# Reading a Nanobody Interface with Immunity Protein 63

Target, an immunity protein 63 domain-containing protein from Pseudomonadota: MTKIVQAVNAMISNPDKIKSVVPNGQEFFFIYKDKYKWSILKNEQEDYLLFYYAESMDLDEIINLSNSNWQHLNFIKYAVSEIRTREAAESFSELYTVVSEKAYGIDEMFKDIIADMDEDLPF

Starting nanobody: QVQLQESGGGLVQAGGSLRLSCAASGSTISVLDMGWYRQAPGKQRELLASINRGGITNYADSVKDRFTISRDNAKNTVYLQINSLKPEDTAVYYCNSFRRDSSPRFEDYWGQGTQVTVSS

A model of the two together, with the target as the first chain:
Amino acid sequence: MTKIVQAVNAMISNPDKIKSVVPNGQEFFFIYKDKYKWSILKNEQEDYLLFYYAESMDLDEIINLSNSNWQHLNFIKYAVSEIRTREAAESFSELYTVVSEKAYGIDEMFKDIIADMDEDLPF
Amino acid sequence: QVQLQESGGGLVQAGGSLRLSCAASGSTISVLDMGWYRQAPGKQRELLASINRGGITNYADSVKDRFTISRDNAKNTVYLQINSLKPEDTAVYYCNSFRRDSSPRFEDYWGQGTQVTVSS
């Protein structure tokens, strides 16, 4: 299991450390542990790509970069199509789901609805 | 493989307006970062405007009050409205798409360009 897959599995297991999720089309930008800036995207070929940004600039700055500035950005790209393992495909797909659900507030919606089961208070 | 075709250029008098179009094929523009550039004779190609896949736009300072980038995902087309044209705006205008989901890092795609000529 590659280091990137181990890191992805750790992020999936610690969703409370995934913060500042910002959608940009079918790409989601996020911060892990208040420090590590990432984005994850699913392309037209059903490939999952994970980008790590080795930059001091904020996510908002990265999202707003023009096309020409992307050529000078310090990032590393990880693609399931390049790793070519079932573990990577499963892990990246799951991370995409976790991050997308955070972007749309799905966990908060479920928590609110499920709390209706507790409305029968003892008094 | 993304293919881009610009249209809408031509001869216009100073103060006039044109709407440039960039029709894309081979991929949907909703997963691409798109931009407009121009190149005048003897000058370097310069970025004028961009629109990312989430719809966020950016403009060069020289044109931000006169040019507007927009897109129509249903027509797979990006537009550049160019207003209050000056002779200095005379150039070949290029559409660009940029995708980060290709190997090794990213790929650029360019159209063949459309000529804009502004007479005084």
């Amino acid at each position: 299991m590659t280091k990137i897959v181990q890191a992805v599995n750790a992020m999936i297991s610690n969703p409370d450390k995934i913060k500042s999720v910002v959608p940009n089309g079918q790409e989601f930008f996020f911060i892990y542990k208040d420090k590590y800036k990432w984005s994850i995207l699913k392309n037209e070929q059903e490939d999952y790509l994970l980008f790590y940004y080795a930059e001091s600039m904020d996510l908002d700055e990265i999202i707003n970069l023009s096309n020409s500035n992307w050529q000078h950005l310090n990032f590393i790209k990880y693609a399931v199509s390049e790793i070519r393992t079932r573990e990577a495909a499963e892990s990246f797909s799951e991370l995409y789901t976790v991050v997308s659900e955070k972007a749309y507030g799905i966990d908060e919606m479920f928590k609110d609805i499920i709390a209706d089961m507790d409305e029968d208070l003892p008094f | 493989q993304v293919q881009l075709q610009e249209s809408g250029g031509g001869l216009v008098q100073a103060g006039g307006s044109l709407r440039l179009s960039c029709a894309a094929s081979g991929s949907t523009i909703s997963v691409l970062d798109m931009g407009w550039y121009r190149q005048a004779p003897g000058k370097q190609r310069e970025l004028l405007a961009s629109i990312n896949r989430g719809g966020i736009t950016n403009y060069a300072d020289s044109v931000k009050d006169r040019f507007t980038i927009s897109r129509d995902n249903a027509k797979n087309t990006v537009y550049l409205q160019i207003n209050s044209l000056k002779p200095e705006d005379t150039a070949v205008y290029y559409c660009n798409s940029f995708r980060r989901d290709s190997s090794p890092r990213f790929e650029d795609y360019w159209g063949q360009g459309t000529q804009v000529t502004v007479s005084s």

The target site combines strand residues (including Asn24, Glu27, Phe51, Phe75 and Lys77), helical residues (including Asn67, Trp70 and Gln71) and loop residues such as Glu44 and Ser66. Numbering is sequential along each chain, without an antibody scheme.

All structures and outcomes here are computed, not measured. Each mutant is built on, and compared with, the parent, meaning the best design so far.

## 1. R100I

Q: In the binder's CDR3, Arg100 forms a salt bridge with target Glu27 and rests against Phe51 and Trp70. What does R100I do?

A: The mutant scores below the parent and is dropped. Isoleucine keeps only the Phe51 contact. Although binder Arg53 picks up a salt bridge to Glu27, this spot probably suits arginine's combination of reach and charge.

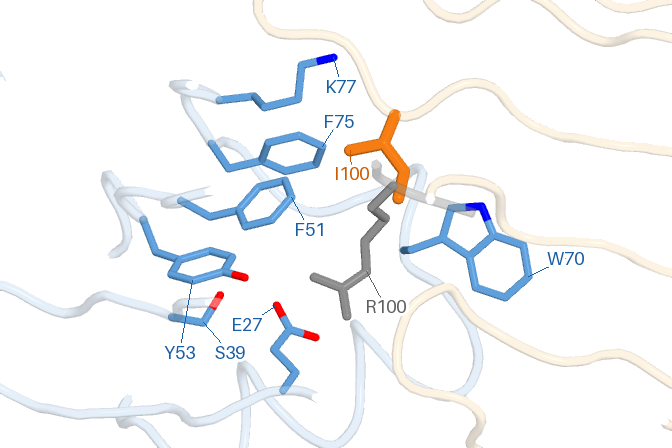
R100I near target Glu27, Phe51 and Trp70, with the old side chain gray, the new one orange and target residues blue. The close-ups each come from a single predicted structure, whose polar contacts are dashed; some don't hold up in repeat predictions, and the text doesn't count them.

## 2. S103K

Q: Binder Ser103, in CDR3, hydrogen-bonds to target Glu82. How does S103K fare?

A: It scores about level with the parent, which stays. Lysine only grazes target Lys77 and Glu82, forming no salt bridge, so the original bond appears dispensable.

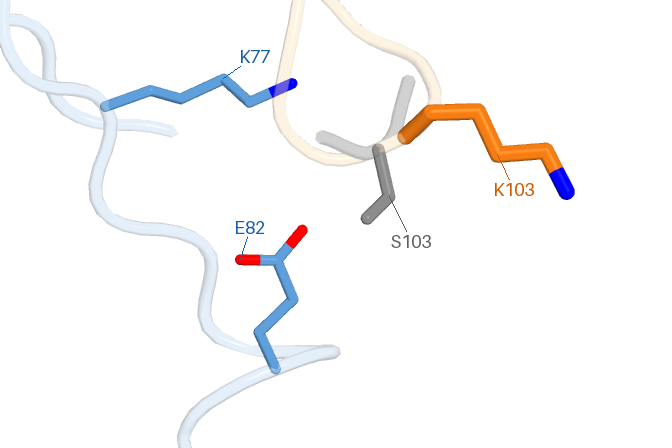
S103K beside target Lys77 and Glu82.

## 3. N96L

Q: At the base of CDR3, binder Asn96 hydrogen-bonds to target Asn67. What follows from N96L?

A: The score falls below the parent's, and the substitution is discarded. Leucine's side chain cannot hydrogen-bond, but the modelled pose is too uncertain to establish a cause.

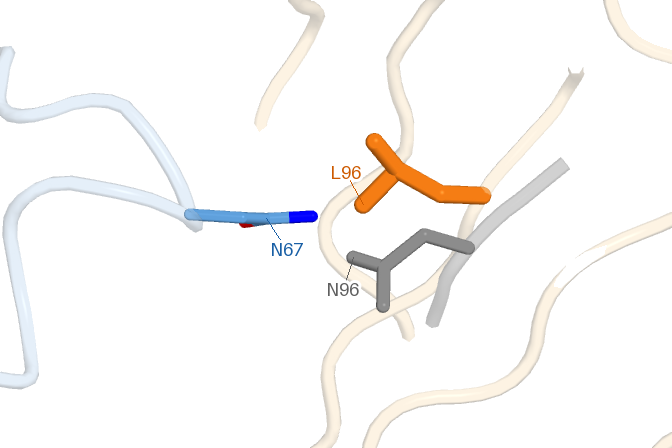
N96L with target Asn67.

## 4. S50D

Q: Binder Ser50, in CDR2, just brushes target Ser66. What happens with S50D?

A: This mutant scores above the parent and replaces it. Aspartate sits against target Ser66 and Asn67 and hydrogen-bonds to the Asn67 backbone. That new anchor plausibly outweighs the bonds lost from binder Asn52 to target Ile63 and binder Asn96 to target Asn67.

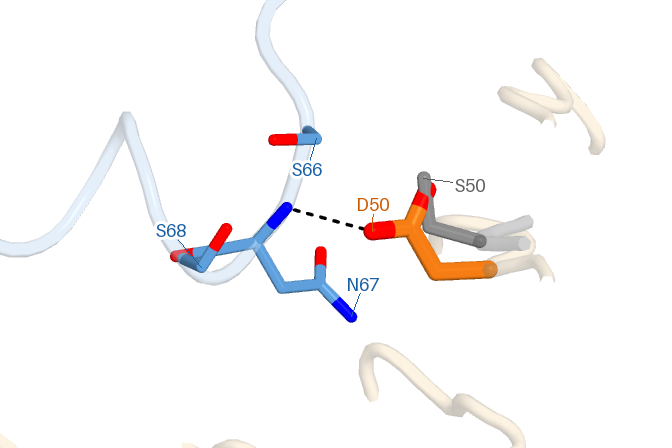
S50D beside target Ser66, Asn67 and Ser68.

## 5. S27L

Q: In CDR1, binder Ser27 hydrogen-bonds to target Glu44. Does S27L change anything?

A: The score hardly moves, so the parent stands. Leucine finds no stable partner, and binder Thr28 also loses its backbone bond to Glu44, suggesting that these bonds contribute little.

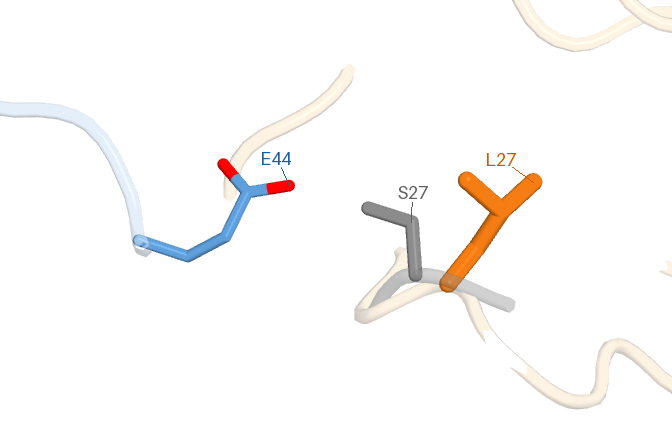
S27L near target Glu44.

## 6. D108N

Q: In the parent, CDR3 residue Asp108 makes only glancing contact with target Gln71. What comes of D108N?

A: It scores above the parent and is carried forward. Asparagine hydrogen-bonds to Gln71, and binder Arg105 gains a backbone bond to target Lys77. A neutral amide, able to both donate and accept hydrogen bonds, may suit glutamine better.

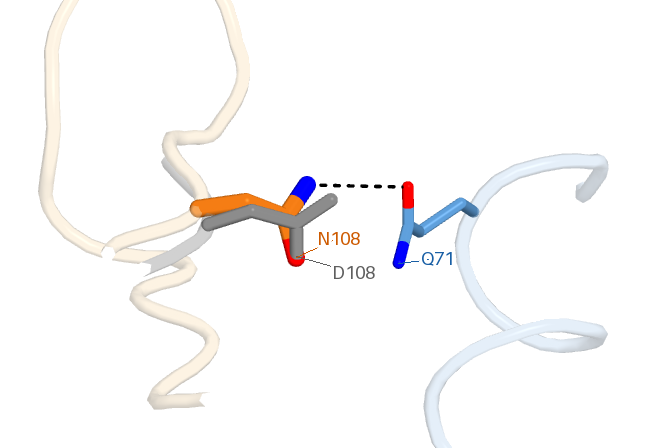
D108N beside target Gln71.

## 7. D50I

Q: Binder Asp50 contacts target Ser66 and Asn67 and bonds to the latter's backbone. How does D50I compare?

A: It lands far below the parent, so aspartate stays. Isoleucine retains only the Ser66 contact, and binder Met34 loses its backbone bond to Asn67. Together with the serine result, this suggests the position needs a hydrogen-bond acceptor that reaches the target backbone.

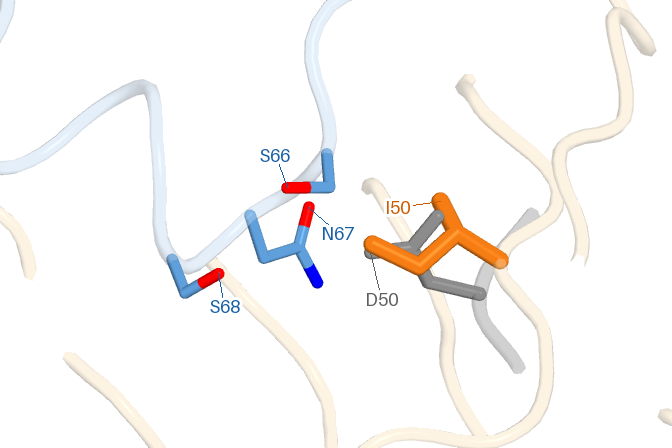
D50I beside target Ser66, Asn67 and Ser68.

## 8. V31S+F98L

Q: Binder Val31, in CDR1, touches target Glu44, while Phe98, in CDR3, lies against target Asn67, Trp70 and Gln71. What does V31S+F98L do?

A: The pair scores above the parent and takes its place. Serine still touches Glu44, and leucine keeps Asn67 and Gln71 but leaves Trp70. Binder Thr28 now nestles against Glu44, binder Asp33 against Asn67, and binder Arg100 bonds to target Tyr53. Smaller side chains may let the loops settle, though neither substitution can be credited alone.

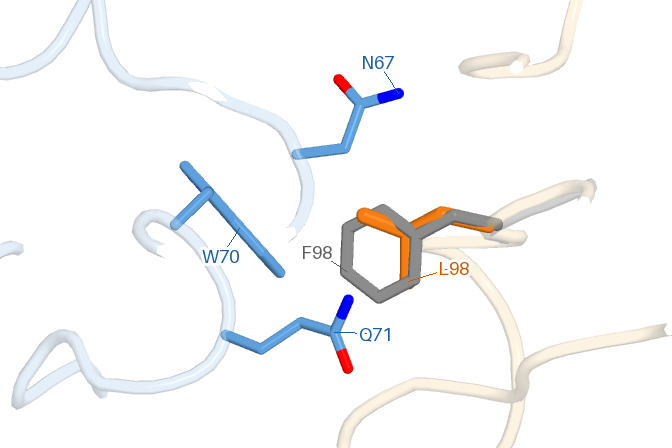
F98L among target Asn67, Trp70 and Gln71.

## 9. F106R

Q: In CDR3, binder Phe106 rests on target Trp70, Gln71 and Phe75. Where does F106R land?

A: Far below the parent, and it is rejected. Arginine bonds to the backbone of target Trp70, Gln71 and Leu73, but no longer packs against Trp70, and several CDR1 contacts disappear. Hydrogen bonds apparently cannot replace a ring on this aromatic patch.

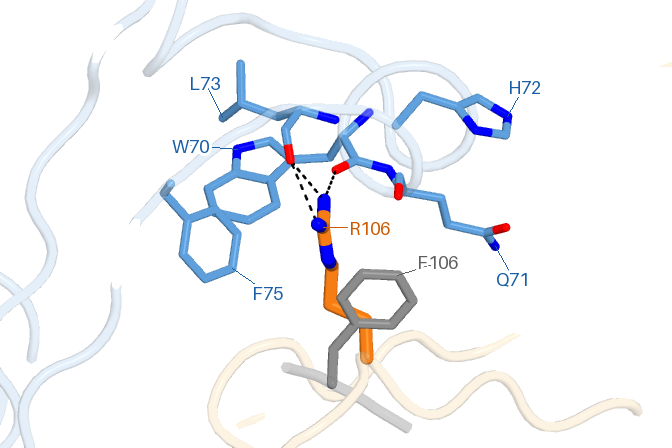
F106R near target Trp70, Gln71, Leu73 and Phe75.

## 10. D33S

Q: Binder Asp33, in CDR1, leans against target Asn67. What is the effect of D33S?

A: The mutant scores well below the parent, which remains. Serine scarcely reaches Asn67, and bonds from binder Met34 to Asn67 and binder Asn52 to target Asn24 are lost. Aspartate may help position its neighbours.

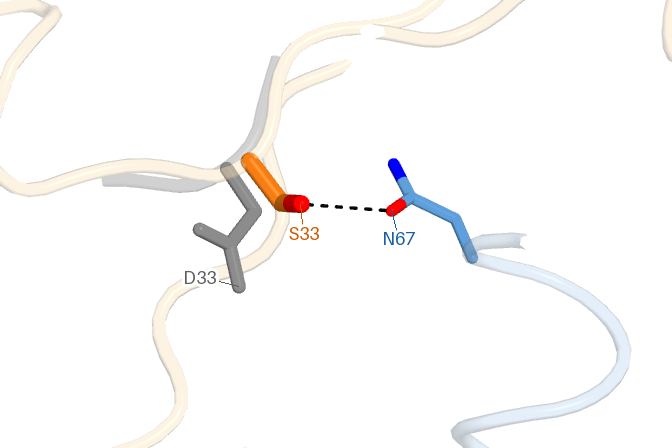
D33S beside target Asn67.

## 11. R53H

Q: Binder Arg53, in CDR2, lies against target Asn24 and Leu41. How does R53H score?

A: About the same as the parent, so arginine is kept. Histidine hydrogen-bonds to target Asn24 and Glu27, while binder Asn52 and Arg100 lose bonds to target Asn24 and Tyr53, respectively. Gains and losses seem to cancel.

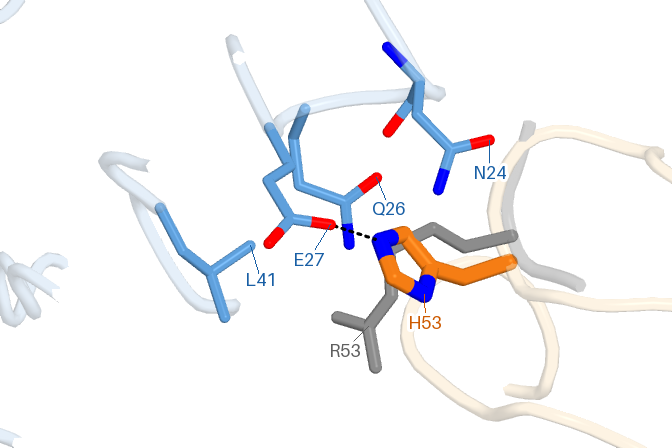
R53H near target Asn24, Glu27 and Leu41.

## 12. R105K

Q: In CDR3, binder Arg105 rests on target Phe75, bonds to the Leu73 and Phe75 backbone, and uses its own backbone to bond to Lys77. What does R105K change?

A: The score is essentially unchanged, and the parent stays. Lysine preserves the Phe75 packing and the Lys77 bond, suggesting that these matter more than the bonds it gives up.

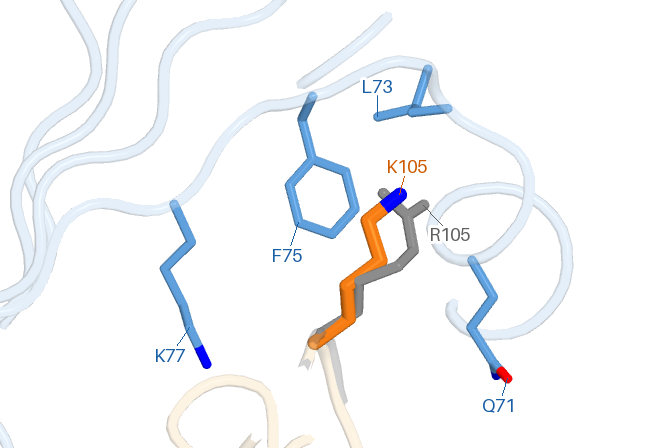
R105K near target Leu73, Phe75 and Lys77.

## 13. D33N

Q: Binder Asp33 still sits against target Asn67. What about D33N?

A: This mutant falls far below the parent and is set aside. Asparagine keeps the contact and adds a hydrogen bond to Asn67, yet binder Met34 loses its bond, as with serine. Both replacements remove a negative charge, which may matter, although the contacts reveal no charged partner.

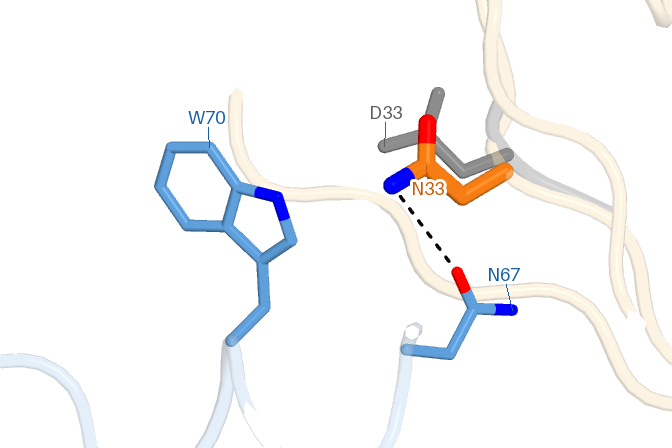
D33N beside target Asn67 and Trp70.

## 14. P104A+N108L

Q: In the binder's CDR3, Pro104 skims target Lys77 and Asn108 hydrogen-bonds to target Gln71. How does P104A+N108L fare?

A: It scores below the parent, and neither substitution is kept. Alanine makes a backbone bond to Lys77, while leucine trades the Gln71 bond for contact with target Asn67. Losing that bond or proline's rigidity could be responsible, but the pairing prevents a separate verdict.

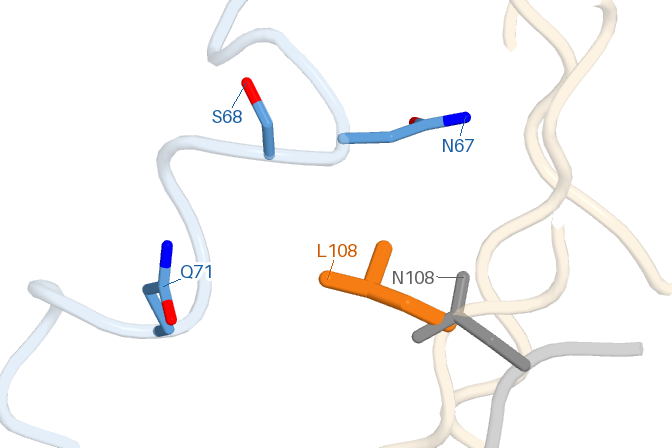
N108L near target Asn67, Ser68 and Gln71.

## 15. G35S+R105N

Q: Binder Gly35, in CDR1, is in faint contact with target Asn67, and binder Arg105 engages target Leu73, Phe75 and Lys77. What results from G35S+R105N?

A: The parent stays, as the mutant scores below it. Serine bonds to Asn67, but asparagine leaves Phe75 and only grazes Lys77. Since lysine was tolerated, position 105 may need length, though G35S could also contribute.

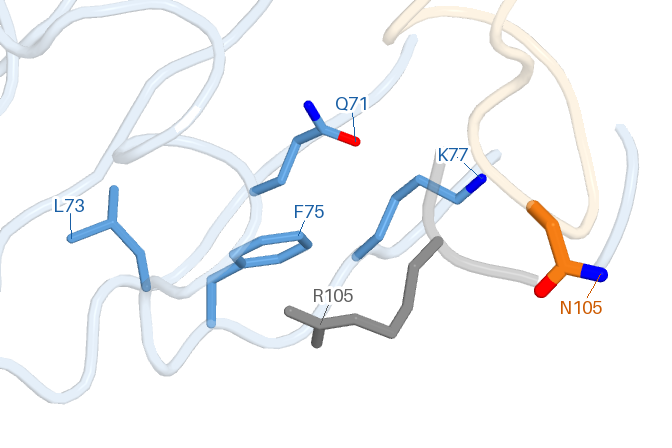
R105N near target Leu73, Phe75 and Lys77.

## The resulting design

The best design carries V31S+S50D+F98L+D108N. It scores far above the starting nanobody, and its interface is predicted with confidence.

Final sequence: QVQLQESGGGLVQAGGSLRLSCAASGSTISSLDMGWYRQAPGKQRELLADINRGGITNYADSVKDRFTISRDNAKNTVYLQINSLKPEDTAVYYCNSLRRDSSPRFENYWGQGTQVTVSS

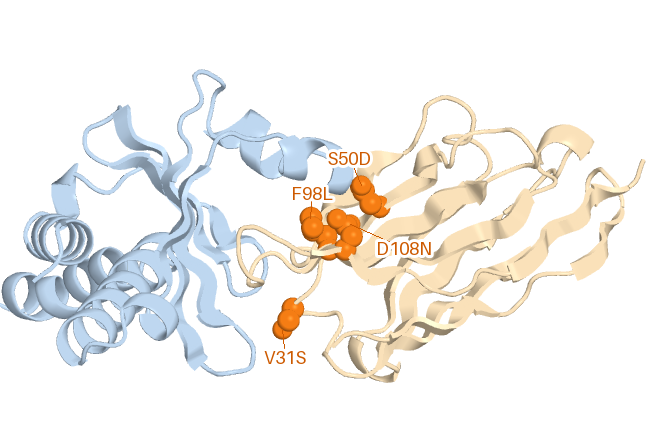
The whole final complex, with the target pale blue, the binder pale orange and side chains that differ from the start as orange spheres.

## What this target wants

The predictions favor a polar network around target Ser66 and Asn67, built from binder Asp50, Asp33 and the Met34 backbone. Along the target's aromatic surface, they favor phenylalanine at binder position 106, arginine at 100 to reach target Glu27, and probably a long side chain at 105. Asparagine at 108 suits target Gln71, and Ser31 with Leu98 is favored as a pair. Binder positions 27, 53 and 103 tolerate the replacements tried.

The models argue against aliphatic side chains at binder positions 50, 96 and 100, arginine at 106, and even a conservative replacement of Asp33. An added hydrogen bond is no guarantee of a better predicted interface, especially when neighbouring contacts are lost.